The target is a thioredoxin-like fold domain-containing protein from Thermoprotei.

Target sequence, possibly a single domain of the protein: MKNRVKVTIIGAKNSYYVDTLKNWFLQIKDIVEENLGKEVILELRDSEFEIPIILVNERKVFEGLPDNEGVFIEIILSNAK

Starting minibinder sequence: MSEEERELARRAALVVRVIERRFPNSDDKERFYREFEALLEEAKGMSPAEQRRRLNEFLSYLIRAQ

Modelled complex:
């Protein structure tokens, strides 16, 4: 595996959902990096769709907004082999 | 130990690390540890899925509390 995990949020620029996920990522980044022992980076990708899509290493792992930050952590850790 | 039990143990360990890393004040640590212990006691009767949901909620609570 590479030394890096990429989390991509696909969604409408400036939407509530994308802003929420971006802010959650900022709050959890150190938690997920420590747990994985790897750098975790965020990529934002603009889209016309109202519902955000979350990718981990270019694989779609979730549609929509996770229930909370803890679920977002779970999604990343479960899919960041 | 089952894979679900291992996953729950990993989530619980993550909670402890967040408390230790983000709340250096000993009074805060004591309070959060008491709350965590209460959660674990409540969770004994829950399904593994419900226990995981409660642990994720507690993680969110800690993240928002700092």

All structures and outcomes described here are model predictions, not experimental measurements.

## Step 1: positions 52 and 64

The starting design, the first template, receives leucine in place of both Arg52 and Arg64. These helix 3 arginines form salt bridges with target Glu74 and Glu69, respectively. The mutant is predicted to be strongly affinity-reducing.

No reliable bound arrangement emerges. Lost charge pairing with the acidic target may contribute, although the two arginines need not matter equally.

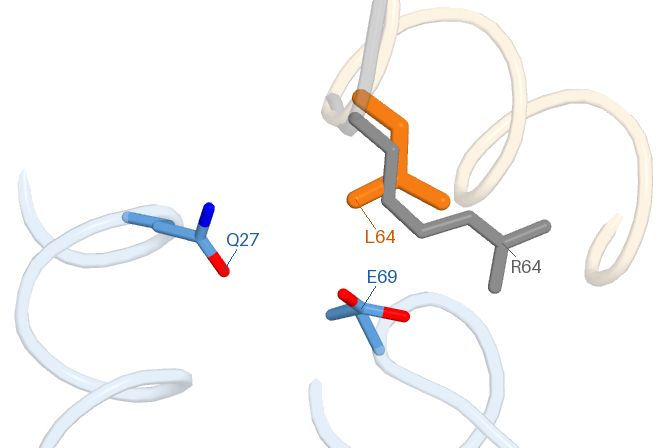
Leucine (orange) in place of binder Arg64 (gray), with target Gln27 and Glu69 (blue). Dashes in these pictures mark polar contacts in a single prediction; the text counts only contacts that most of the models share.

## Step 2: positions 14 and 56

The binder takes glutamine in place of Leu14 and histidine in place of Asn56. Leu14, on helix 1, rests against target Ile31; Asn56, on helix 3, lies over target Gly70 and Val71 and hydrogen-bonds to Glu74. This binder is predicted to stick far less well than the template.

It cannot be placed with confidence. Glutamine may be too polar for the hydrophobic contact, and histidine may fit poorly so near the target helix.

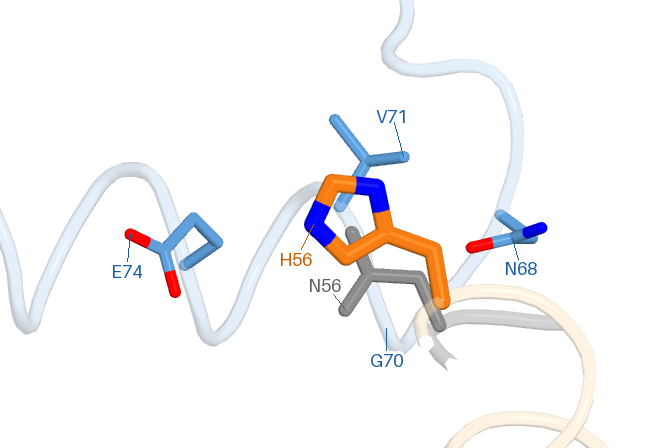
Histidine in place of binder Asn56, with target Gly70, Val71 and Glu74.

## Step 3: positions 22 and 56

This step puts leucine in place of binder Arg22 and phenylalanine in place of Asn56, the hydrogen-bond partner of target Glu74. From helix 1, Arg22 pairs with target Asp30, hydrogen-bonds to the Gln27 backbone and leans on Ile31. When both substitutions are introduced, predicted binding is greatly weakened.

The complex is too uncertain to assign contacts. Neither new side chain can form hydrogen bonds, a plausible reason for the loss.

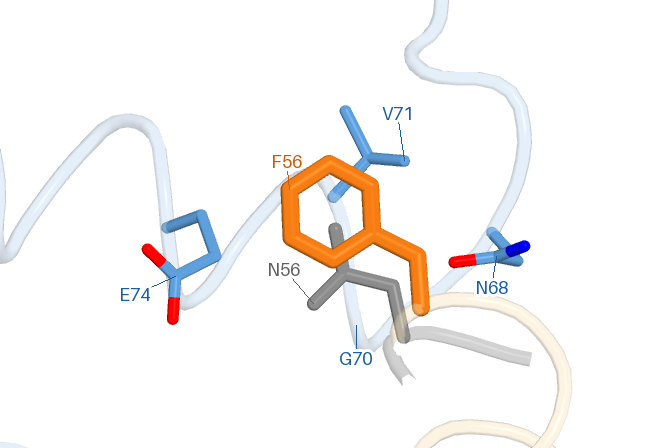
Phenylalanine in place of binder Asn56, with target Gly70, Val71 and Glu74.

## Step 4: positions 24 and 44

The binder receives alanine in place of Pro24, in a loop, and glutamate in place of Lys44, on helix 2. Neither original residue has a lasting contact with the target. The variant is predicted to bind more tightly than the template, and both substitutions are carried forward.

The new residues also stay off the target, so contacts do not explain the gain. An effect on loop geometry or overall charge is possible.

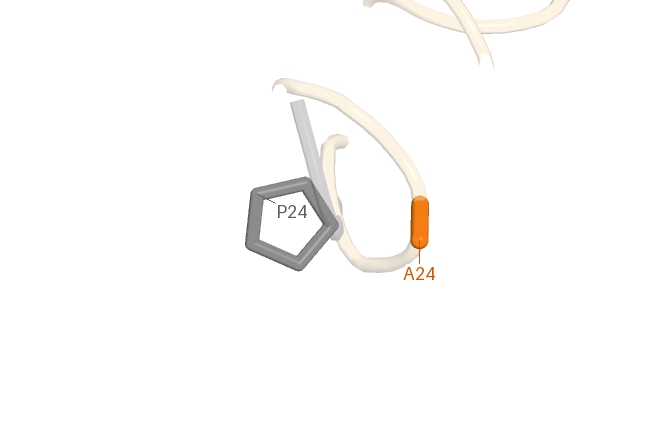
Alanine in place of binder Pro24, with no target residue near enough to be drawn.

## Step 5: positions 7 and 63

The substitutions are valine in place of binder Glu7 and leucine in place of Ile63. Glu7, on helix 1, sits near the like-charged target Glu74, while Ile63, on helix 3, nestles among target Gln27, Ile31 and Glu69. The variant is a much worse predicted binder than the template.

Val7 makes no persistent contact, and Leu63 retains only target Glu69. Any relief of repulsion may be outweighed by a poorer fit of the differently branched leucine.

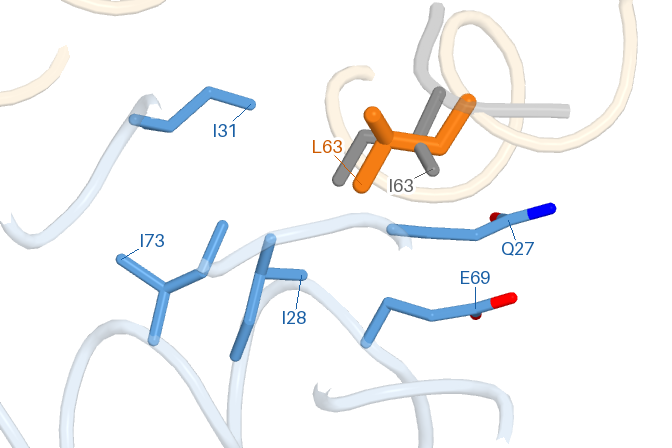
Leucine in place of binder Ile63, with target Gln27, Ile31 and Glu69.

## Step 6: positions 22 and 64

Leucine in place of Arg22 and glutamine in place of Arg64 change the binder's salt-bridge partners for target Asp30 and Glu69. Under these substitutions, computed binding is far worse.

Leu22 does not engage the target, and Gln64 hydrogen-bonds to target Glu69. Binder Arg21 picks up target Asp30, while binder Leu14 leaves target Ile31. The new polar contacts apparently cannot make up for those of the original arginines.

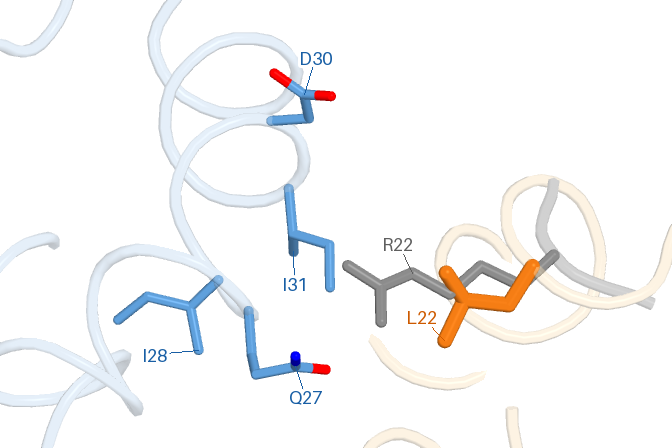
Leucine in place of binder Arg22, with target Gln27, Asp30 and Ile31.

## Step 7: positions 57 and 59

Binder helix 3 takes arginine in place of Glu57 and methionine in place of Leu59. The original residues only graze target Asn68 and Gly70, respectively. The prediction classifies this mutant as affinity-reducing.

Arg57 remains marginal, Met59 settles against target Gly70, and binder Glu7 no longer sits close to target Glu74. These changes look harmless or helpful and leave the decline unexplained.

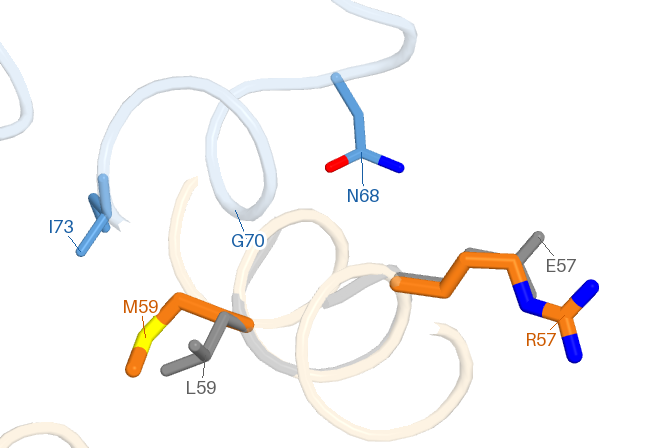
Methionine in place of binder Leu59 and arginine in place of Glu57, with target Asn68, Gly70 and Ile73.

## Step 8: positions 9 and 60

The binder carries glutamate in place of Ala9 and asparagine in place of Ser60. Ala9, on helix 1, has no stable target contact; Ser60, on helix 3, fits against target Asn68 and Glu69 and hydrogen-bonds to the latter. This binder is expected to hold the target far more weakly than the template.

No dependable binding mode is found. Asparagine may be too large for the serine's site, though a cost from Glu9 cannot be excluded.

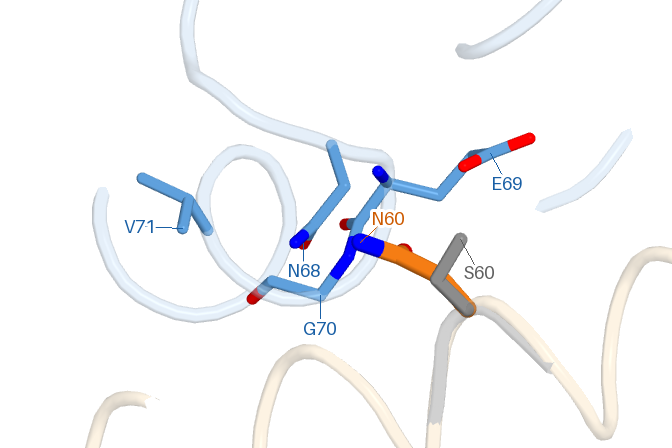
Asparagine in place of binder Ser60, overlaid on the earlier design's pose, with target Asn68, Glu69, Gly70 and Val71.

## Step 9: positions 52 and 60

Glutamate in place of binder Arg52 reverses the charge facing target Glu74, and phenylalanine in place of Ser60 enlarges the residue beside target Asn68 and Glu69. When the pair enters the template, modelled binding is sharply weakened.

The binder's placement is uncertain. Repulsion between the glutamates, crowding by the ring and loss of the serine's hydrogen bond are all plausible causes.

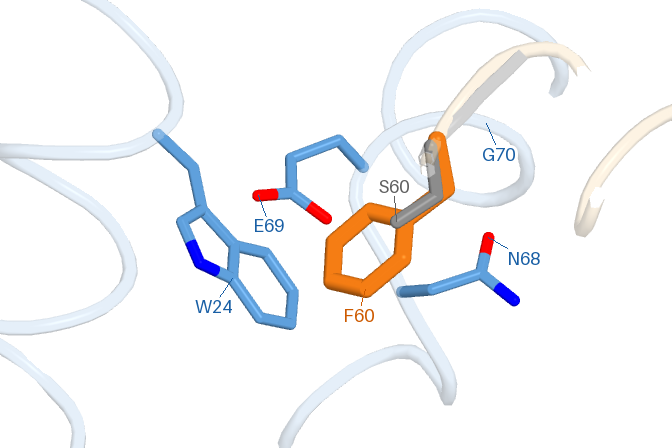
Phenylalanine in place of binder Ser60, overlaid on the earlier design's pose, with target Trp24, Asn68, Glu69 and Gly70.

## Step 10: positions 22 and 64

The binder takes alanine in place of Arg22, which spans target Gln27, Asp30 and Ile31, and lysine in place of Arg64, which pairs with target Glu69. The variant is predicted to bind much less tightly than the template.

New contacts cannot be assigned reliably. Alanine lacks arginine's reach and charge, while lysine keeps the charge without the flat, hydrogen-bonding guanidinium group; either difference could matter.

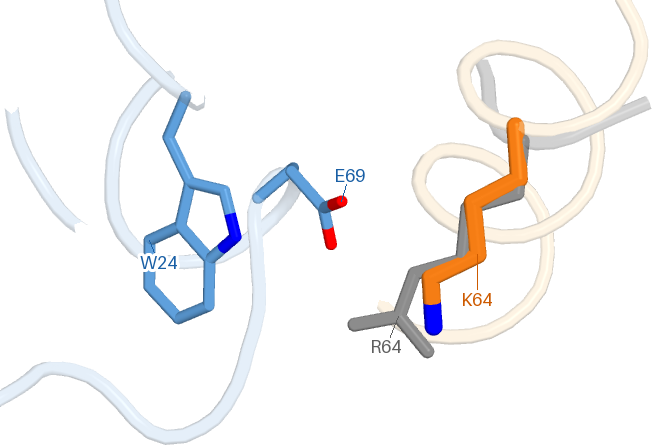
Lysine in place of binder Arg64, with target Trp24 and Glu69.

## Step 11: positions 33 and 52

This step puts leucine in place of binder Tyr33 and methionine in place of Arg52. Tyr33, on helix 2, has no sustained target contact, whereas Arg52 lies along target Glu74 and forms a salt bridge with it. The variant is a better predicted binder and becomes the template.

Met52 still lies against target Glu74, and Leu33 stays off the interface. Binder Leu59 gains contact with target Gly70, binder Glu7 is no longer near Glu74, and binder Ser60 loses its packing against target Glu69 but keeps the hydrogen bond. The salt bridge thus appears dispensable. The gain may reflect a subtle reseating of the helices by either substitution.

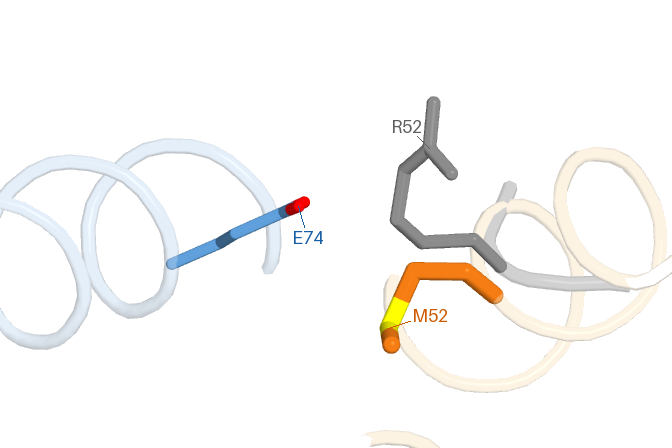
Methionine in place of binder Arg52, with target Glu74.

## Step 12: positions 14 and 18

Binder helix 1 receives methionine in place of Leu14 and leucine in place of Val18, both of which touch target Ile31. Under these substitutions, predicted binding is worse.

Both new residues keep that contact, and Met14 also reaches target Asn35 and Ile73. The added contacts do not explain the result, but the patch may suit more compact side chains.

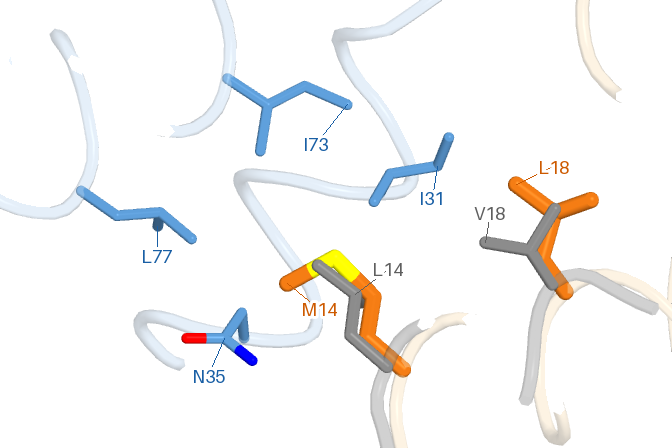
Methionine in place of binder Leu14 and leucine in place of Val18, with target Ile31, Asn35 and Ile73.

## Step 13: positions 64 and 66

The binder takes isoleucine in place of Arg64, the partner of target Glu69, and glutamate in place of the terminal Gln66, which has no regular target contact. The computed classification is strongly affinity-reducing.

Ile64 only brushes target Glu69, and Glu66 remains unengaged. Losing the salt bridge while adding negative charge probably suits this acidic surface poorly.

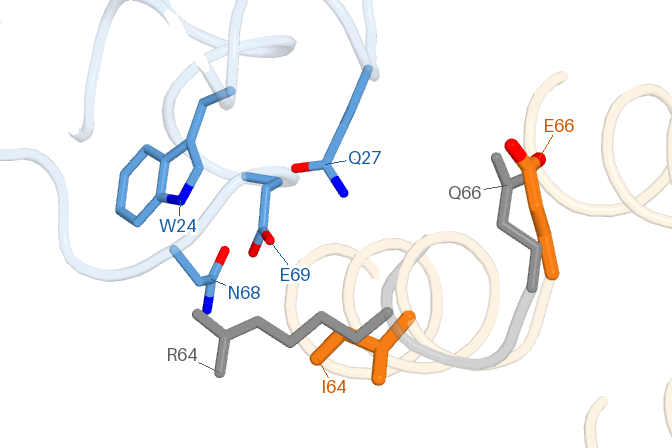
Isoleucine in place of binder Arg64 and glutamate in place of Gln66, with target Trp24, Gln27, Asn68 and Glu69.

## Step 14: positions 11 and 64

The substitutions are tyrosine in place of binder Arg11, which leans on target Glu74 from helix 1, and lysine in place of Arg64, which pairs with target Glu69. The binder bearing them is predicted to stick less well than the template.

Tyr11 hydrogen-bonds to the backbone of target Gly70 and Glu74 and lies against Ile73 and Glu74. Lys64 scarcely reaches target Glu69, suggesting that positive charge alone does not reproduce the arginine contact.

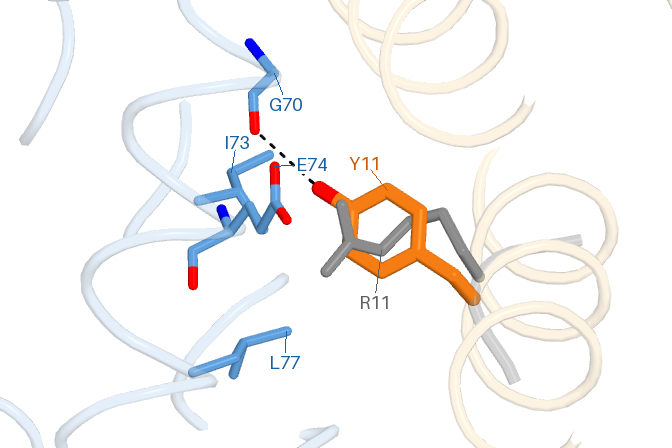
Tyrosine in place of binder Arg11, with target Gly70, Ile73 and Glu74.

## Step 15: positions 21 and 63

The binder receives tryptophan in place of Arg21 and threonine in place of Ile63. Arg21, on helix 1, forms a salt bridge with target Glu34; Ile63 contacts target Gln27, Ile31 and Glu69. When both are introduced, predicted binding is severely weakened.

Trp21 covers target Asp30, Ile31 and Glu34 without pairing charges, and Thr63 only skims its site. Packing along helix 3 also shifts from binder Leu59 and Arg64 toward Asn56 and Ser60. The lost salt bridge and the reduced hydrophobic contact may both contribute.

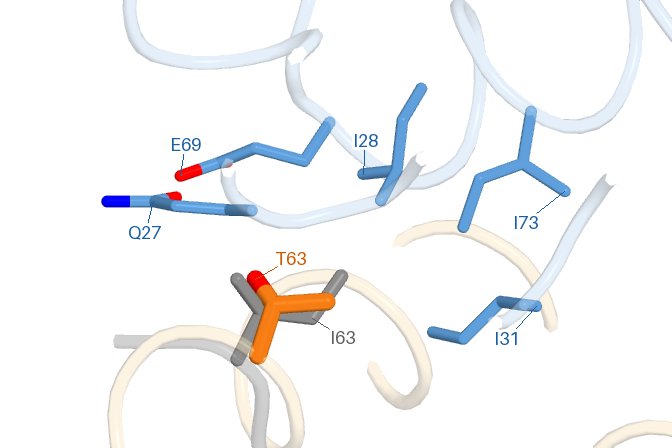
Threonine in place of binder Ile63, with target Gln27, Ile28, Ile31 and Glu69.

## Step 16: positions 22 and 59

This step puts tyrosine in place of binder Arg22, which engages target Gln27, Asp30 and Ile31, and phenylalanine in place of Leu59, which now rests on target Gly70 and Ile73. The variant is computed to bind far less tightly than the template.

The binder shifts, bringing Tyr22 to target Glu69 and Phe59 to target Glu74. Although other contacts form, binder Leu14 and Val18 both leave target Ile31. The original arrangement seemingly cannot accommodate the two rings together.

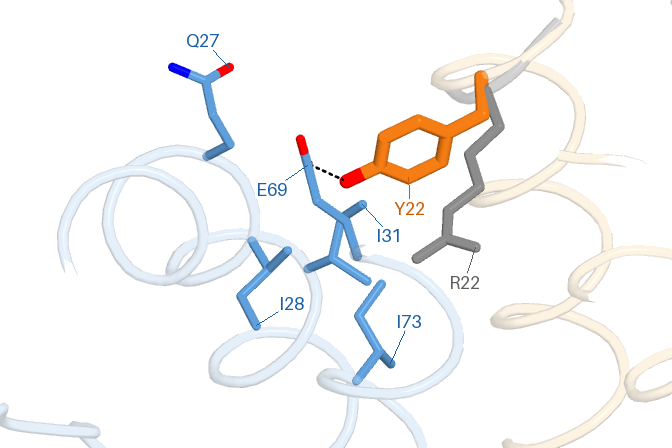
Tyrosine in place of binder Arg22, with the old binder overlaid on the new pose and target Gln27, Ile31 and Glu69 drawn.

## Step 17: positions 18 and 22

The binder takes tryptophan in place of Val18 and tyrosine in place of Arg22. Both originals touch target Ile31, and Arg22 also bonds to target Gln27 and Asp30. The variant is a far poorer predicted binder than the template.

Trp18 keeps target Ile31, but Tyr22 hardly meets Asp30. Binder Arg21, Leu59 and Ile63 lose their packing against target Glu34, Gly70 and Ile31, respectively. The added bulk may prop the surfaces apart, compounding the loss of the arginine.

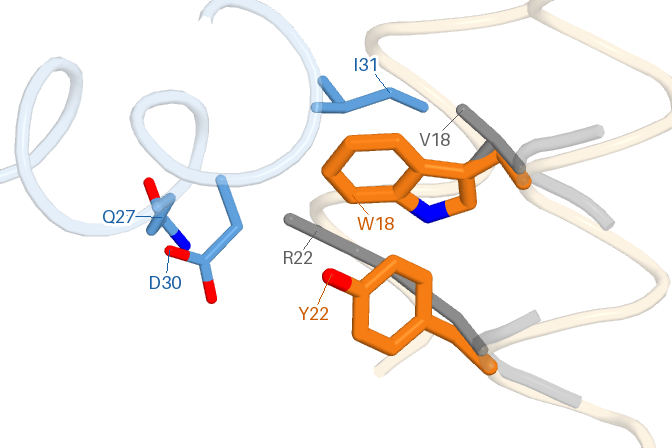
Tyrosine in place of binder Arg22 and tryptophan in place of Val18, with target Gln27, Asp30 and Ile31.

## Step 18: positions 17 and 64

The binder carries lysine in place of Arg17, which grazes target Glu34 from helix 1, and tyrosine in place of Arg64, which pairs with target Glu69. Under these substitutions, modelled binding is much worse.

Lys17 stays peripheral, while Tyr64 lies against target Glu69 and hydrogen-bonds to it. A neutral hydrogen bond again seems an inadequate replacement for the salt bridge, although the tyrosine is not tested alone.

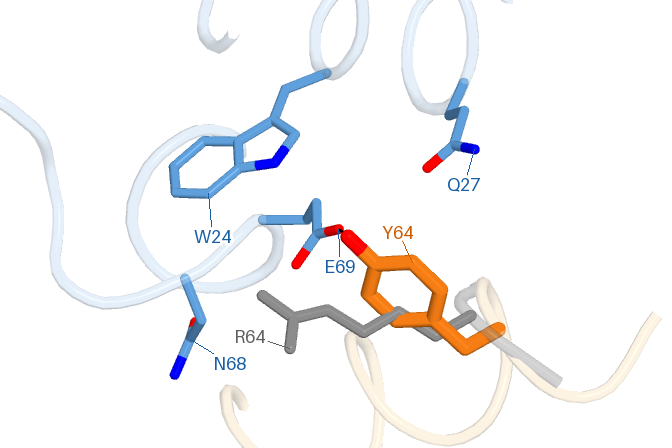
Tyrosine in place of binder Arg64, with target Trp24, Gln27, Asn68 and Glu69.

## Step 19: positions 14 and 59

The binder receives asparagine in place of Leu14, which touches target Ile31, and isoleucine in place of Leu59, which touches target Gly70 and Ile73. The mutant is predicted to be strongly affinity-reducing.

Asn14 trades target Ile31 for a hydrogen-bonded contact with Asn35, Ile59 keeps only target Gly70, and binder Arg64 loses its packing against target Glu69. Reduced coverage of the target's isoleucines is a likely cause.

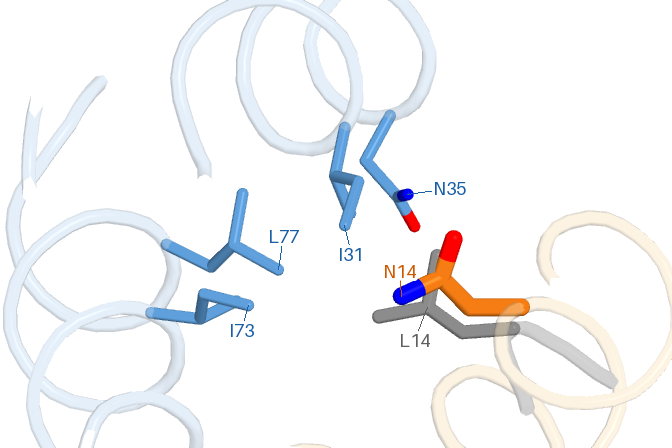
Asparagine in place of binder Leu14, with target Ile31, Asn35 and Ile73.

## Final design and target preferences

The best design is the template from step 11, with alanine in place of Pro24, leucine in place of Tyr33, glutamate in place of Lys44 and methionine in place of Arg52. It is predicted to bind far better than the starting design, and its interface is modelled with confidence.

Final sequence: MSEEERELARRAALVVRVIERRFANSDDKERFLREFEALLEEAEGMSPAEQMRRLNEFLSYLIRAQ

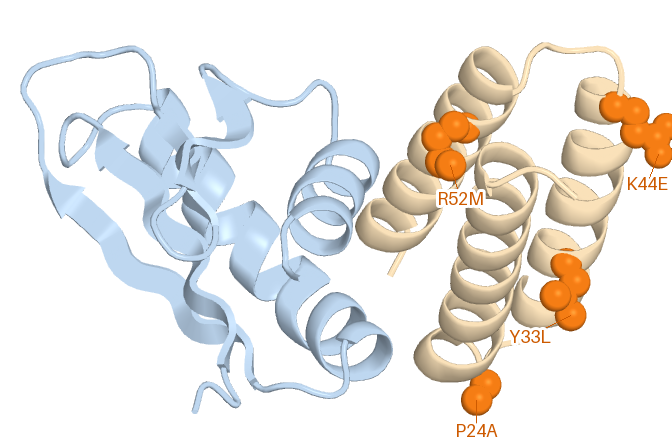
The final complex, with the target in pale blue, the binder in pale orange and side chains that differ from the start as orange spheres.

The predictions favor a binder whose helices 1 and 3 cover the patch around target Ile31, Gly70 and Ile73 and meet the surrounding acidic residues with arginines. Because every step changes two residues, preferences at single positions are inferences.

At the center, they favor closely fitted aliphatic side chains: binder Leu14, Val18 and Ile63 on target Ile31, and binder Leu59 on target Gly70 and Ile73. Small polar residues suit the close approach of helix 3, where binder Asn56 and Ser60 hydrogen-bond to target Glu74 and Glu69.

At the rim, the most consistent preference is for binder Arg22, facing target Asp30 and the Gln27 backbone, and binder Arg64, facing target Glu69. Binder Arg21 on target Glu34 and binder Arg11 on target Glu74 are less thoroughly tested. Binder position 52 needs no charge, as methionine serves there.

The predictions disfavor replacing Arg22 or Arg64, even with lysine at 64, enlarging Asn56 or Ser60, and making the central hydrophobic residues polar, bulkier or differently branched. An acidic side chain at binder position 52, opposite target Glu74, is probably also best avoided.